# Design review: a minibinder against a DUF5615 family PIN-like protein

The target is a DUF5615 family PIN-like protein from an Actinomycetes bacterium.

Target sequence: MRRRSALRLLLDANLSSRRIGSPLRERGQDLRVIADERAYEGLADELLIELASTDNRILITRSSRHFAPICRTWAEAGREHAGVILIWMLSHRQFGEIVQGVERWLDATSDPAGWRGIVVSI

Starting binder sequence: MTLAEMLRALPPLPEAERDELGDIHIVVNKETGMGVVAFPKPGEKITSQEQVQAAARRFADELLARLE

Here is the predicted structure of the unmutated complex.
């Protein structure tokens, strides 16, 4: 029996709602998909991590080369986001591998506190 | 394999796959595809393989500590 995770996720707008979002939701994940929220159309990356942090959601993004320096700026300022998974090695077309990689990281801990300020990659 | 086991098994360079963006380093376990992102401390220069490994180990250890 699969235990429902306490973790909350946020998918960056350039990640497919259908190919990544729906499979994650089918697996029981609490997921916010920015691509589906017109209010946040065009939101700058610096503001997206603020939104994810305020909403206590682990940010999942393919814009890894832009987000890595942002995360460094947060660390240098002593600020903790709610966790970030950077899709760095996998290509954007590896949908199944992305879903599996995300779930491997989430399965490691179900505790949101363990994710604060943590940046990892797939 | 548990996350703790994966983080403990992060292989030393050059056996790990790595990438970089300036002085930010990504070190990836080739067998699992899972990686850590190492940020230099203020004033720190991460230039040698030993320094990259140490920085990656530091970030992996921080995550391990939270799993306990």

All structures and binding effects described here are computed predictions, not laboratory measurements.

## Step 1: Ile24Trp and Leu63Val

With Ile24Trp and Leu63Val in the binder, predicted binding is improved over the start, and both are carried forward. Strand residue Ile24 lies against the target's Ala68, Pro69 and Arg72, whereas Trp24 finds no stable partner. On the second helix, Val63 keeps the target's Ile118 but loses Trp105.

The gain may come from rearrangement nearby. Binder Glu20, Leu21 and His25 make new contacts with target Arg65, Arg72 and Trp88, respectively, although binder Ile26 and Val28 lose theirs. Neither mutation can be credited alone.

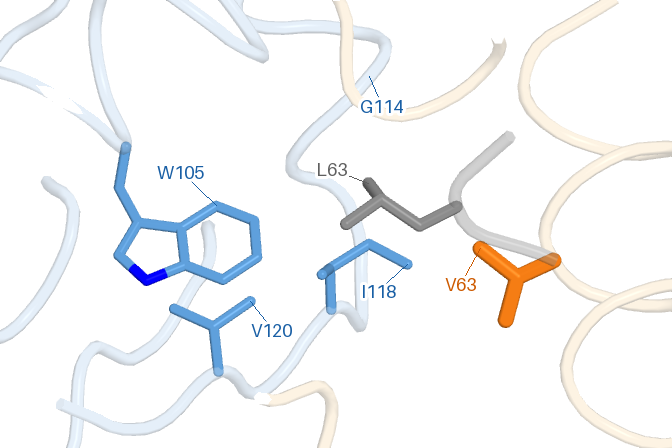
Leu63Val near target Trp105, Ile118 and Val120, with the old side chain gray, the new one orange and the target's residues blue. Throughout, dashed lines are the polar contacts of just the one model drawn; the description keeps to bonds found in a majority of the models.

## Step 2: Gly35Ser and Val63Leu

Gly35Ser is paired with Val63Leu, and predicted binding is improved again, making this the best design so far. In the binder's third strand, Ser35 keeps glycine's backbone hydrogen bond to the target's Ser121. The restored Leu63 meets target Ile118, as valine does, and binder Phe39 gains target Ala68. Serine may steady the strand better than flexible glycine, but the two mutations are not separated.

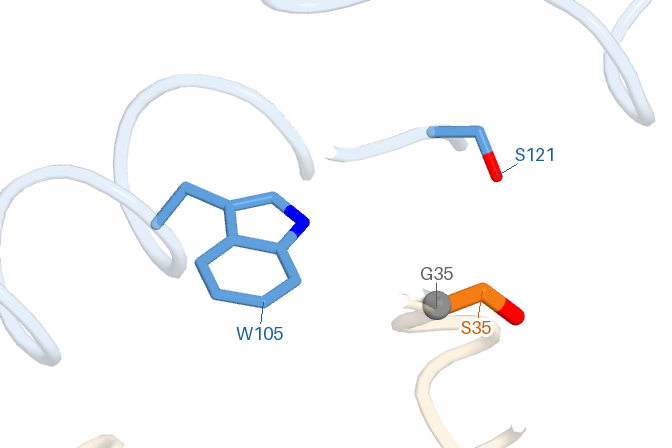
Gly35Ser beside target Trp105 and Ser121.

## Step 3: Leu3Asp and Leu67Phe

After Leu3Asp and Leu67Phe, predicted binding is greatly reduced, so both are dropped. Leu3, on the binder's first helix, rests on the target's Trp105 and forms a backbone hydrogen bond with Ala108. Asp3 only packs against Ala108, and binder Val28 also leaves Trp105. Near the binder's C-terminus, Phe67 trades leucine's faint contacts for packing on target Ala108 and Thr109. Placing a charge by a hydrophobic patch is a plausible cost, though the phenylalanine could contribute.

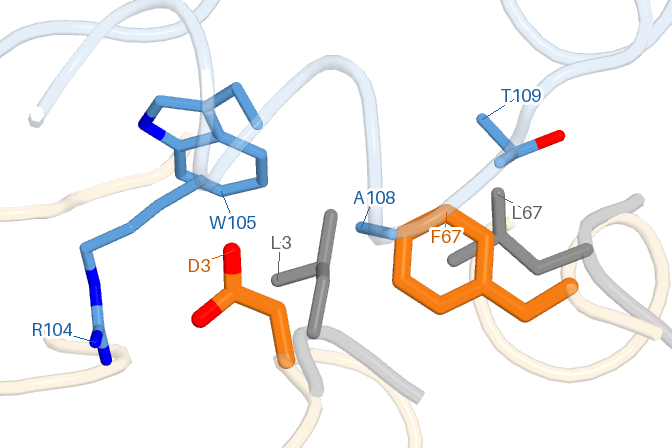
Leu3Asp and Leu67Phe near target Trp105, Ala108 and Thr109, with the old binder laid onto the new pose.

## Step 4: Leu21Ile and Pro42Asn

Leu21Ile and Pro42Asn, both in binder loops, leave predicted binding essentially unchanged and are not kept. Leu21 touches the target's Arg65 and Pro69 and hydrogen-bonds to Arg72 through backbone atoms, while Ile21 retains only Pro69. Asn42 merely grazes target Glu76, where proline packs. These loop contacts appear to have some slack.

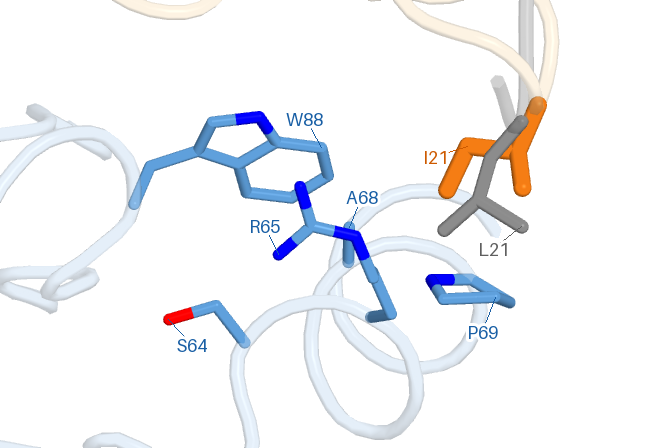
Leu21Ile near target Arg65, Pro69 and Trp88.

## Step 5: Phe39Leu and Leu63Lys

Predicted binding is reduced by Phe39Leu with Leu63Lys, and the step 2 design stands. The ring of binder loop residue Phe39 spans the target's Ala68, Cys71, Arg72 and Val119, but leucine reaches only Cys71. Lys63 just brushes target Ile118, and binder Leu21 and Pro42 lose contacts too. Both mutations thin out nonpolar packing, so either could be responsible.

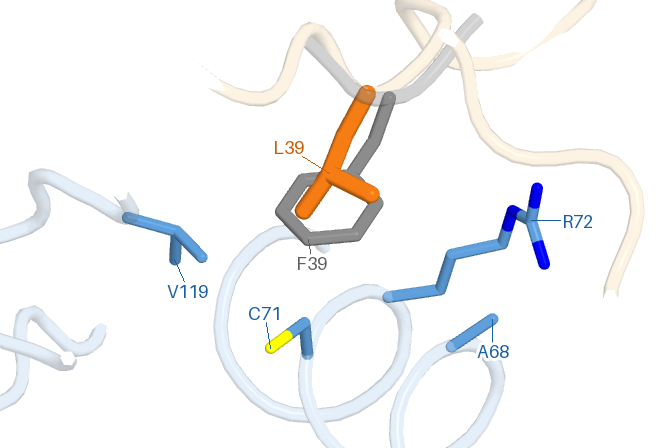
Phe39Leu among target Ala68, Cys71, Arg72 and Val119.

## Step 6: Met34Val

Met34Val alone leaves predicted binding sharply reduced and is discarded. From the binder's third strand, methionine lies against both Arg104 and Trp105 on a target helix. Valine retains only Trp105. A long, flexible side chain can follow the arginine's aliphatic stem as well as the tryptophan ring, and a short, branched one probably lacks the reach.

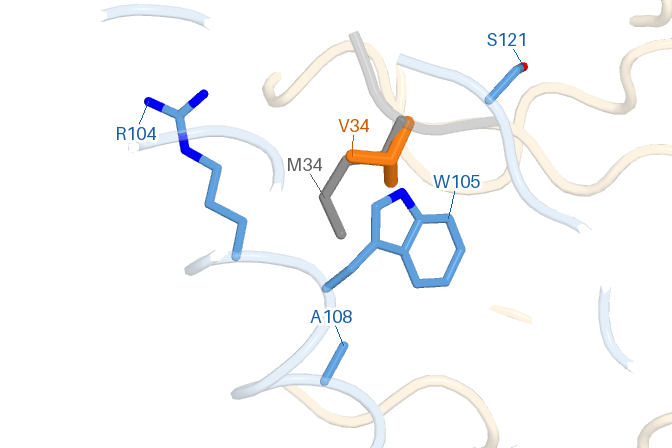
Met34Val facing target Arg104 and Trp105.

## Step 7: Glu17Tyr

With Glu17Tyr, predicted binding is improved, giving a new best design so far. In the binder's first strand, glutamate packs against the target's Trp88, while tyrosine only skims Trp88 and Met89. Binder Leu21 gains Trp88, and Phe39 loses target Ala68. The ring's own contacts hardly explain the result, and removing a charge beside these hydrophobic residues may matter more.

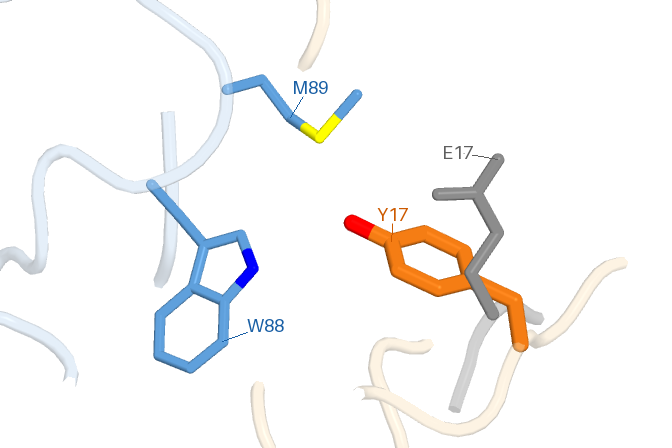
Glu17Tyr near target Trp88 and Met89.

## Step 8: Ser35Tyr

Predicted binding is about the same with Ser35Tyr, so serine stays. Tyr35 preserves the backbone bond to the target's Ser121 and adds packing on Trp88, Met89 and Ser121. Binder Tyr17 settles onto Trp88 as Leu21 leaves it, so the added contacts may partly replace existing ones.

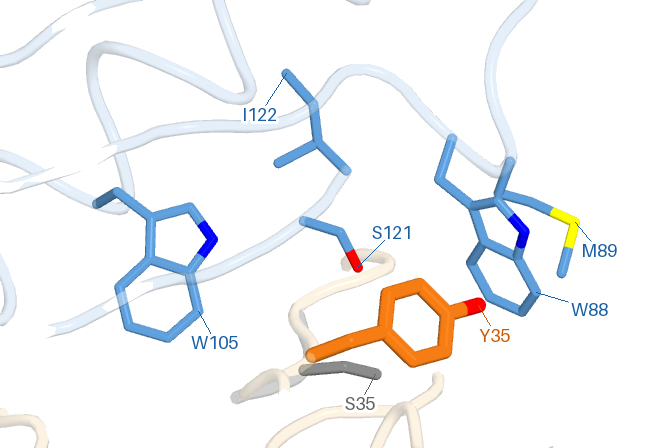
Ser35Tyr near target Trp88, Met89 and Ser121.

## Step 9: Phe39Leu

Made on its own, Phe39Leu gives reduced predicted binding, and phenylalanine is retained. The ring covers the target's Cys71, Arg72 and Val119, while leucine holds only Arg72. This mutation is therefore costly without Lys63, probably because a smaller side chain cannot bridge the target's helix and strand.

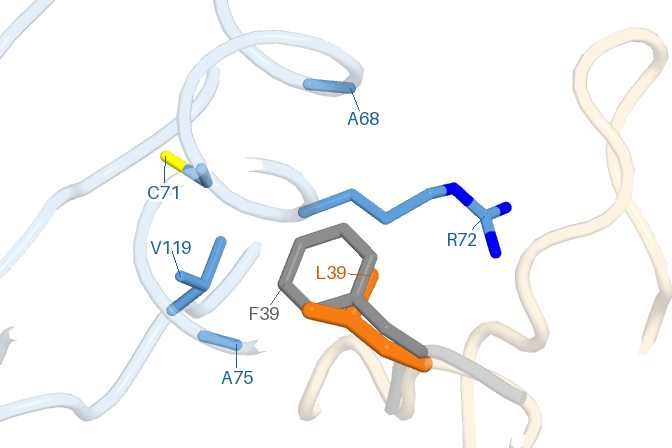
Phe39Leu beside target Cys71, Arg72 and Val119.

## Step 10: Met34Val and Phe39Ile

When Met34Val is combined with Phe39Ile, predicted binding is greatly reduced, and neither is adopted. No reliable pose emerges, so the new contacts cannot be described. The replaced residues cover two target patches, Arg104 and Trp105 on one side and Cys71, Arg72 and Val119 on the other. Valine is already very costly alone, which leaves isoleucine's share unknown.

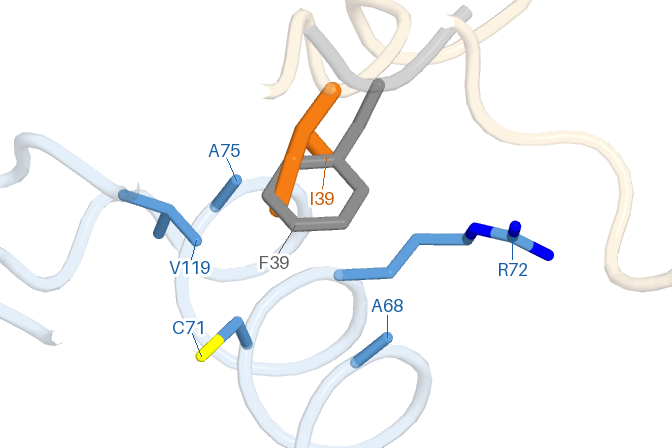
Phe39Ile with target Cys71, Arg72 and Val119.

## Step 11: Val37Ala

Val37Ala is rejected, as predicted binding is reduced by a wide margin. In the binder's third strand, alanine keeps the backbone hydrogen bond and packing with the target's Val119 but no longer reaches Val120. Binder Leu21 also loses its bond to target Arg72, and new contacts from binder Val36 and Phe39 do not compensate. Valine likely supplies both hydrophobic bulk and a preference for strand geometry.

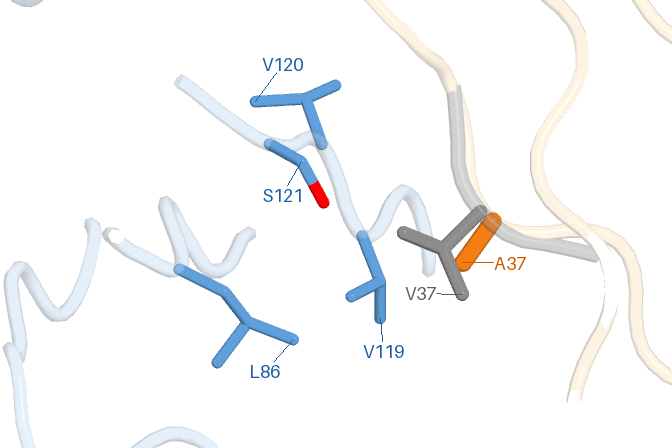
Val37Ala against target Val119 and Val120.

## Step 12: Tyr17Pro

Tyr17Pro leaves predicted binding effectively unchanged, and tyrosine remains. Proline gives up the light touch on the target's Trp88 and Met89 and makes no lasting contact. This supports the inference that step 7 owes more to losing glutamate than to gaining a ring.

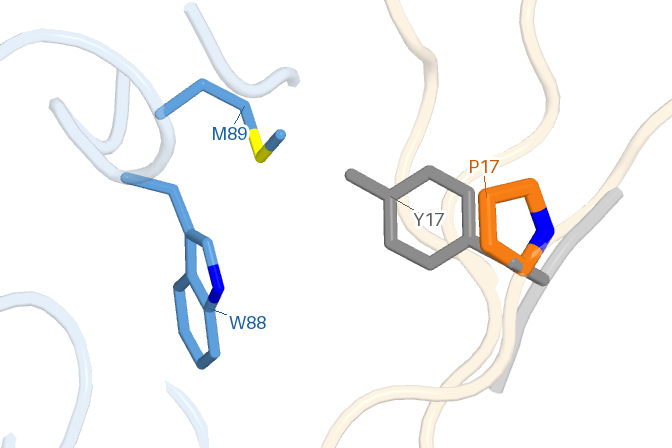
Tyr17Pro near target Trp88 and Met89.

## Step 13: Glu20Asp and Phe39Ile

With Glu20Asp and Phe39Ile, predicted binding is reduced, and the pair is set aside. In its binder loop, the shorter Asp20 still forms a salt bridge with the target's Arg65. Ile39 keeps target Arg72 but loses Cys71 and Val119, and binder Leu21 and Leu67 each lose a contact. The resemblance to step 9 points toward position 39, without clearing Asp20.

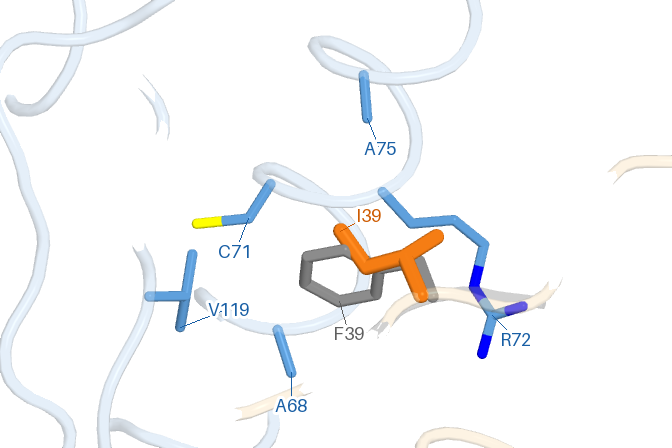
Phe39Ile among target Cys71, Arg72 and Val119.

## Step 14: Leu3Ile and Pro42Gly

Leu3Ile with Pro42Gly results in reduced predicted binding, so neither goes forward. Ile3 keeps the target's Trp105, adds Thr109, Trp115 and Ile118, and moves its backbone bond from Ala108 to Thr109. Binder Arg66 shifts its bond from target Arg116 to Gly117, and Gly42 loses proline's faint contact with target Glu76. The broader packing does not explain the decline, which could reflect shifted helices or a looser loop.

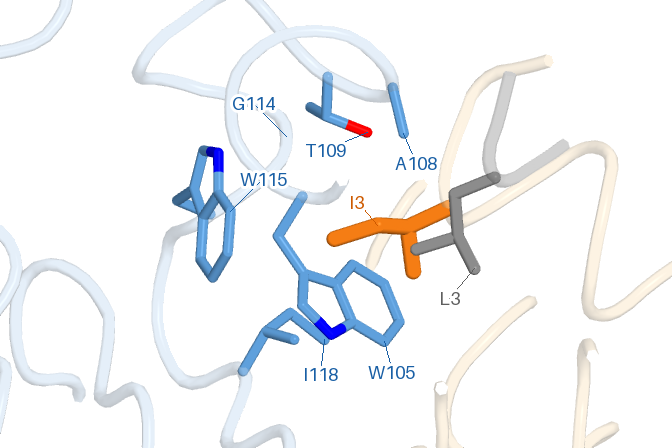
Leu3Ile near target Trp105, Thr109, Trp115 and Ile118.

## Step 15: Ser35Asn

Ser35Asn makes no real difference to predicted binding and is not retained. Asparagine keeps the backbone pairing with the target's Ser121 and adds another hydrogen bond to it. Since serine, tyrosine and asparagine fare alike, this position seems to contribute mainly through its backbone.

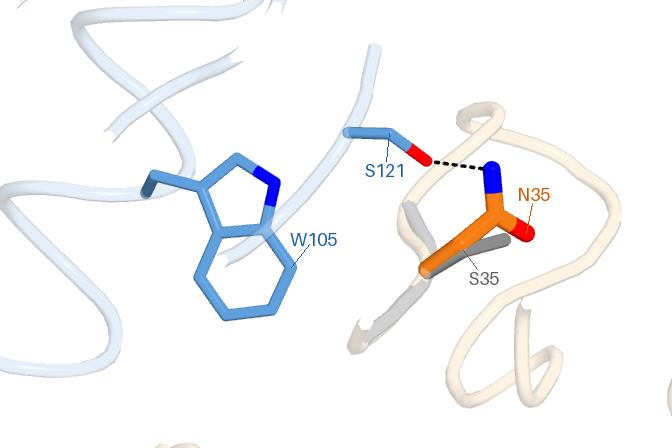
Ser35Asn beside target Trp105 and Ser121.

## Step 16: Asp19Glu

Predicted binding is reduced with Asp19Glu, so aspartate stays in the binder's first strand. Both residues pack on the target's Trp88, and glutamate adds a hydrogen bond to it. However, binder Glu20 and Asp23 lose their salt bridges to target Arg65 and Arg72, and Leu21 leaves Trp88. The longer side chain seems to gain its bond by displacing the neighboring loop.

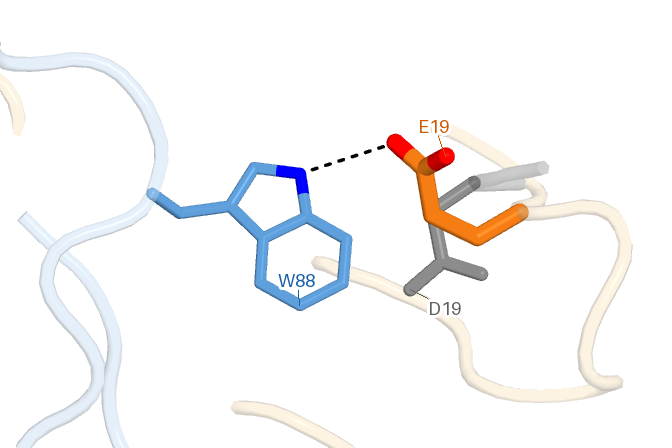
Asp19Glu against target Trp88.

## Step 17: Thr32Ile and Met34Leu

Thr32Ile and Met34Leu are dropped because predicted binding is reduced. Binder loop residue Ile32 packs on the target's Arg104 as threonine does. Leu34 keeps target Trp105 but loses Arg104, echoing valine in step 6. That again suggests methionine's reach matters, although Ile32 may share the cost.

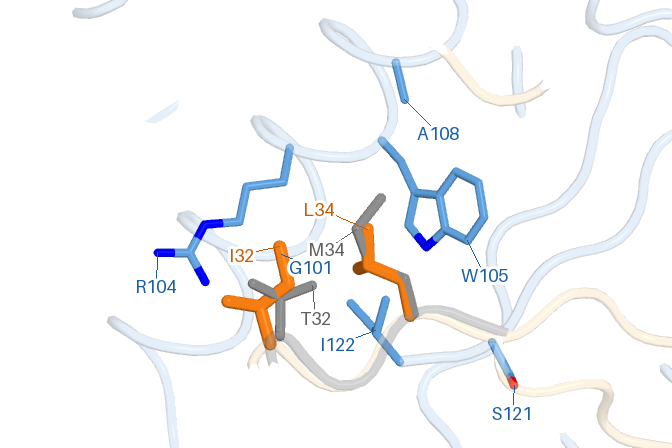
Met34Leu and Thr32Ile near target Arg104 and Trp105.

## Step 18: Trp24Ile

Trp24Ile restores the original residue, and predicted binding is improved, so it is kept. Neither side chain holds a stable target contact in this background, and the contacts do not explain the gain. Isoleucine may simply suit the binder's second strand better.

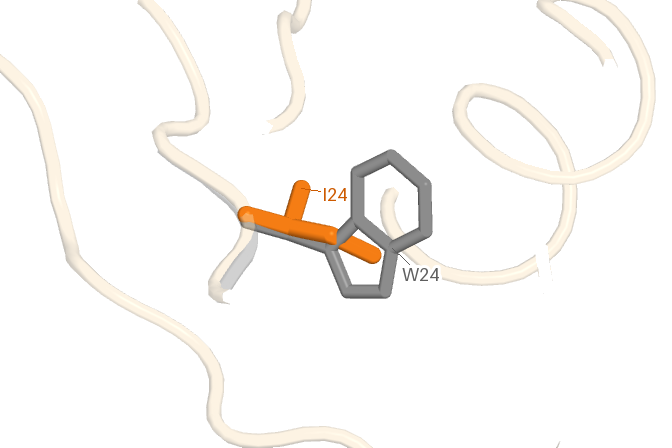
Trp24Ile, with no target residue close enough to be drawn.

## The final design

The step 18 design is the best overall, with a confidently modelled interface and predicted binding greatly improved over the start. Both step 1 mutations have been reversed, leaving only Glu17Tyr and Gly35Ser.

Final binder sequence: MTLAEMLRALPPLPEAYRDELGDIHIVVNKETGMSVVAFPKPGEKITSQEQVQAAARRFADELLARLE

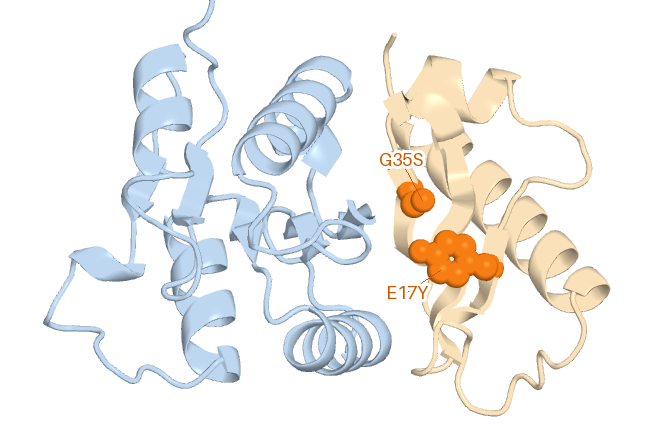
The final complex, with the target pale blue, the binder pale orange and the side chains that differ from the start as orange spheres.

## What this target wants from a binder

The predictions favor a binder strand paired with the target's Val119 and Ser121, flanked by well-fitted hydrophobic side chains. The clearest preferences in the binder are long, flexible Met34 across target Arg104 and Trp105, branched Val37 on Val119 and Val120, and aromatic Phe39 over Cys71, Arg72 and Val119. Binder Leu3 on target Trp105 and Leu63 on Ile118 also look worth keeping, though they are only changed alongside other positions.

At the edge, the models favor short Asp19 beside target Trp88, with acidic binder residues 20 and 23 pairing with target Arg65 and Arg72. Binder position 35 accepts serine, asparagine or tyrosine, position 17 accepts tyrosine or proline in preference to glutamate, and position 24 ends up preferring isoleucine to tryptophan.

The predictions argue against shrinking binder residues 34, 37 or 39, lengthening Asp19 and, less certainly, placing charges at 3 or 63. They give little reason to add contacts at the expense of those already in place.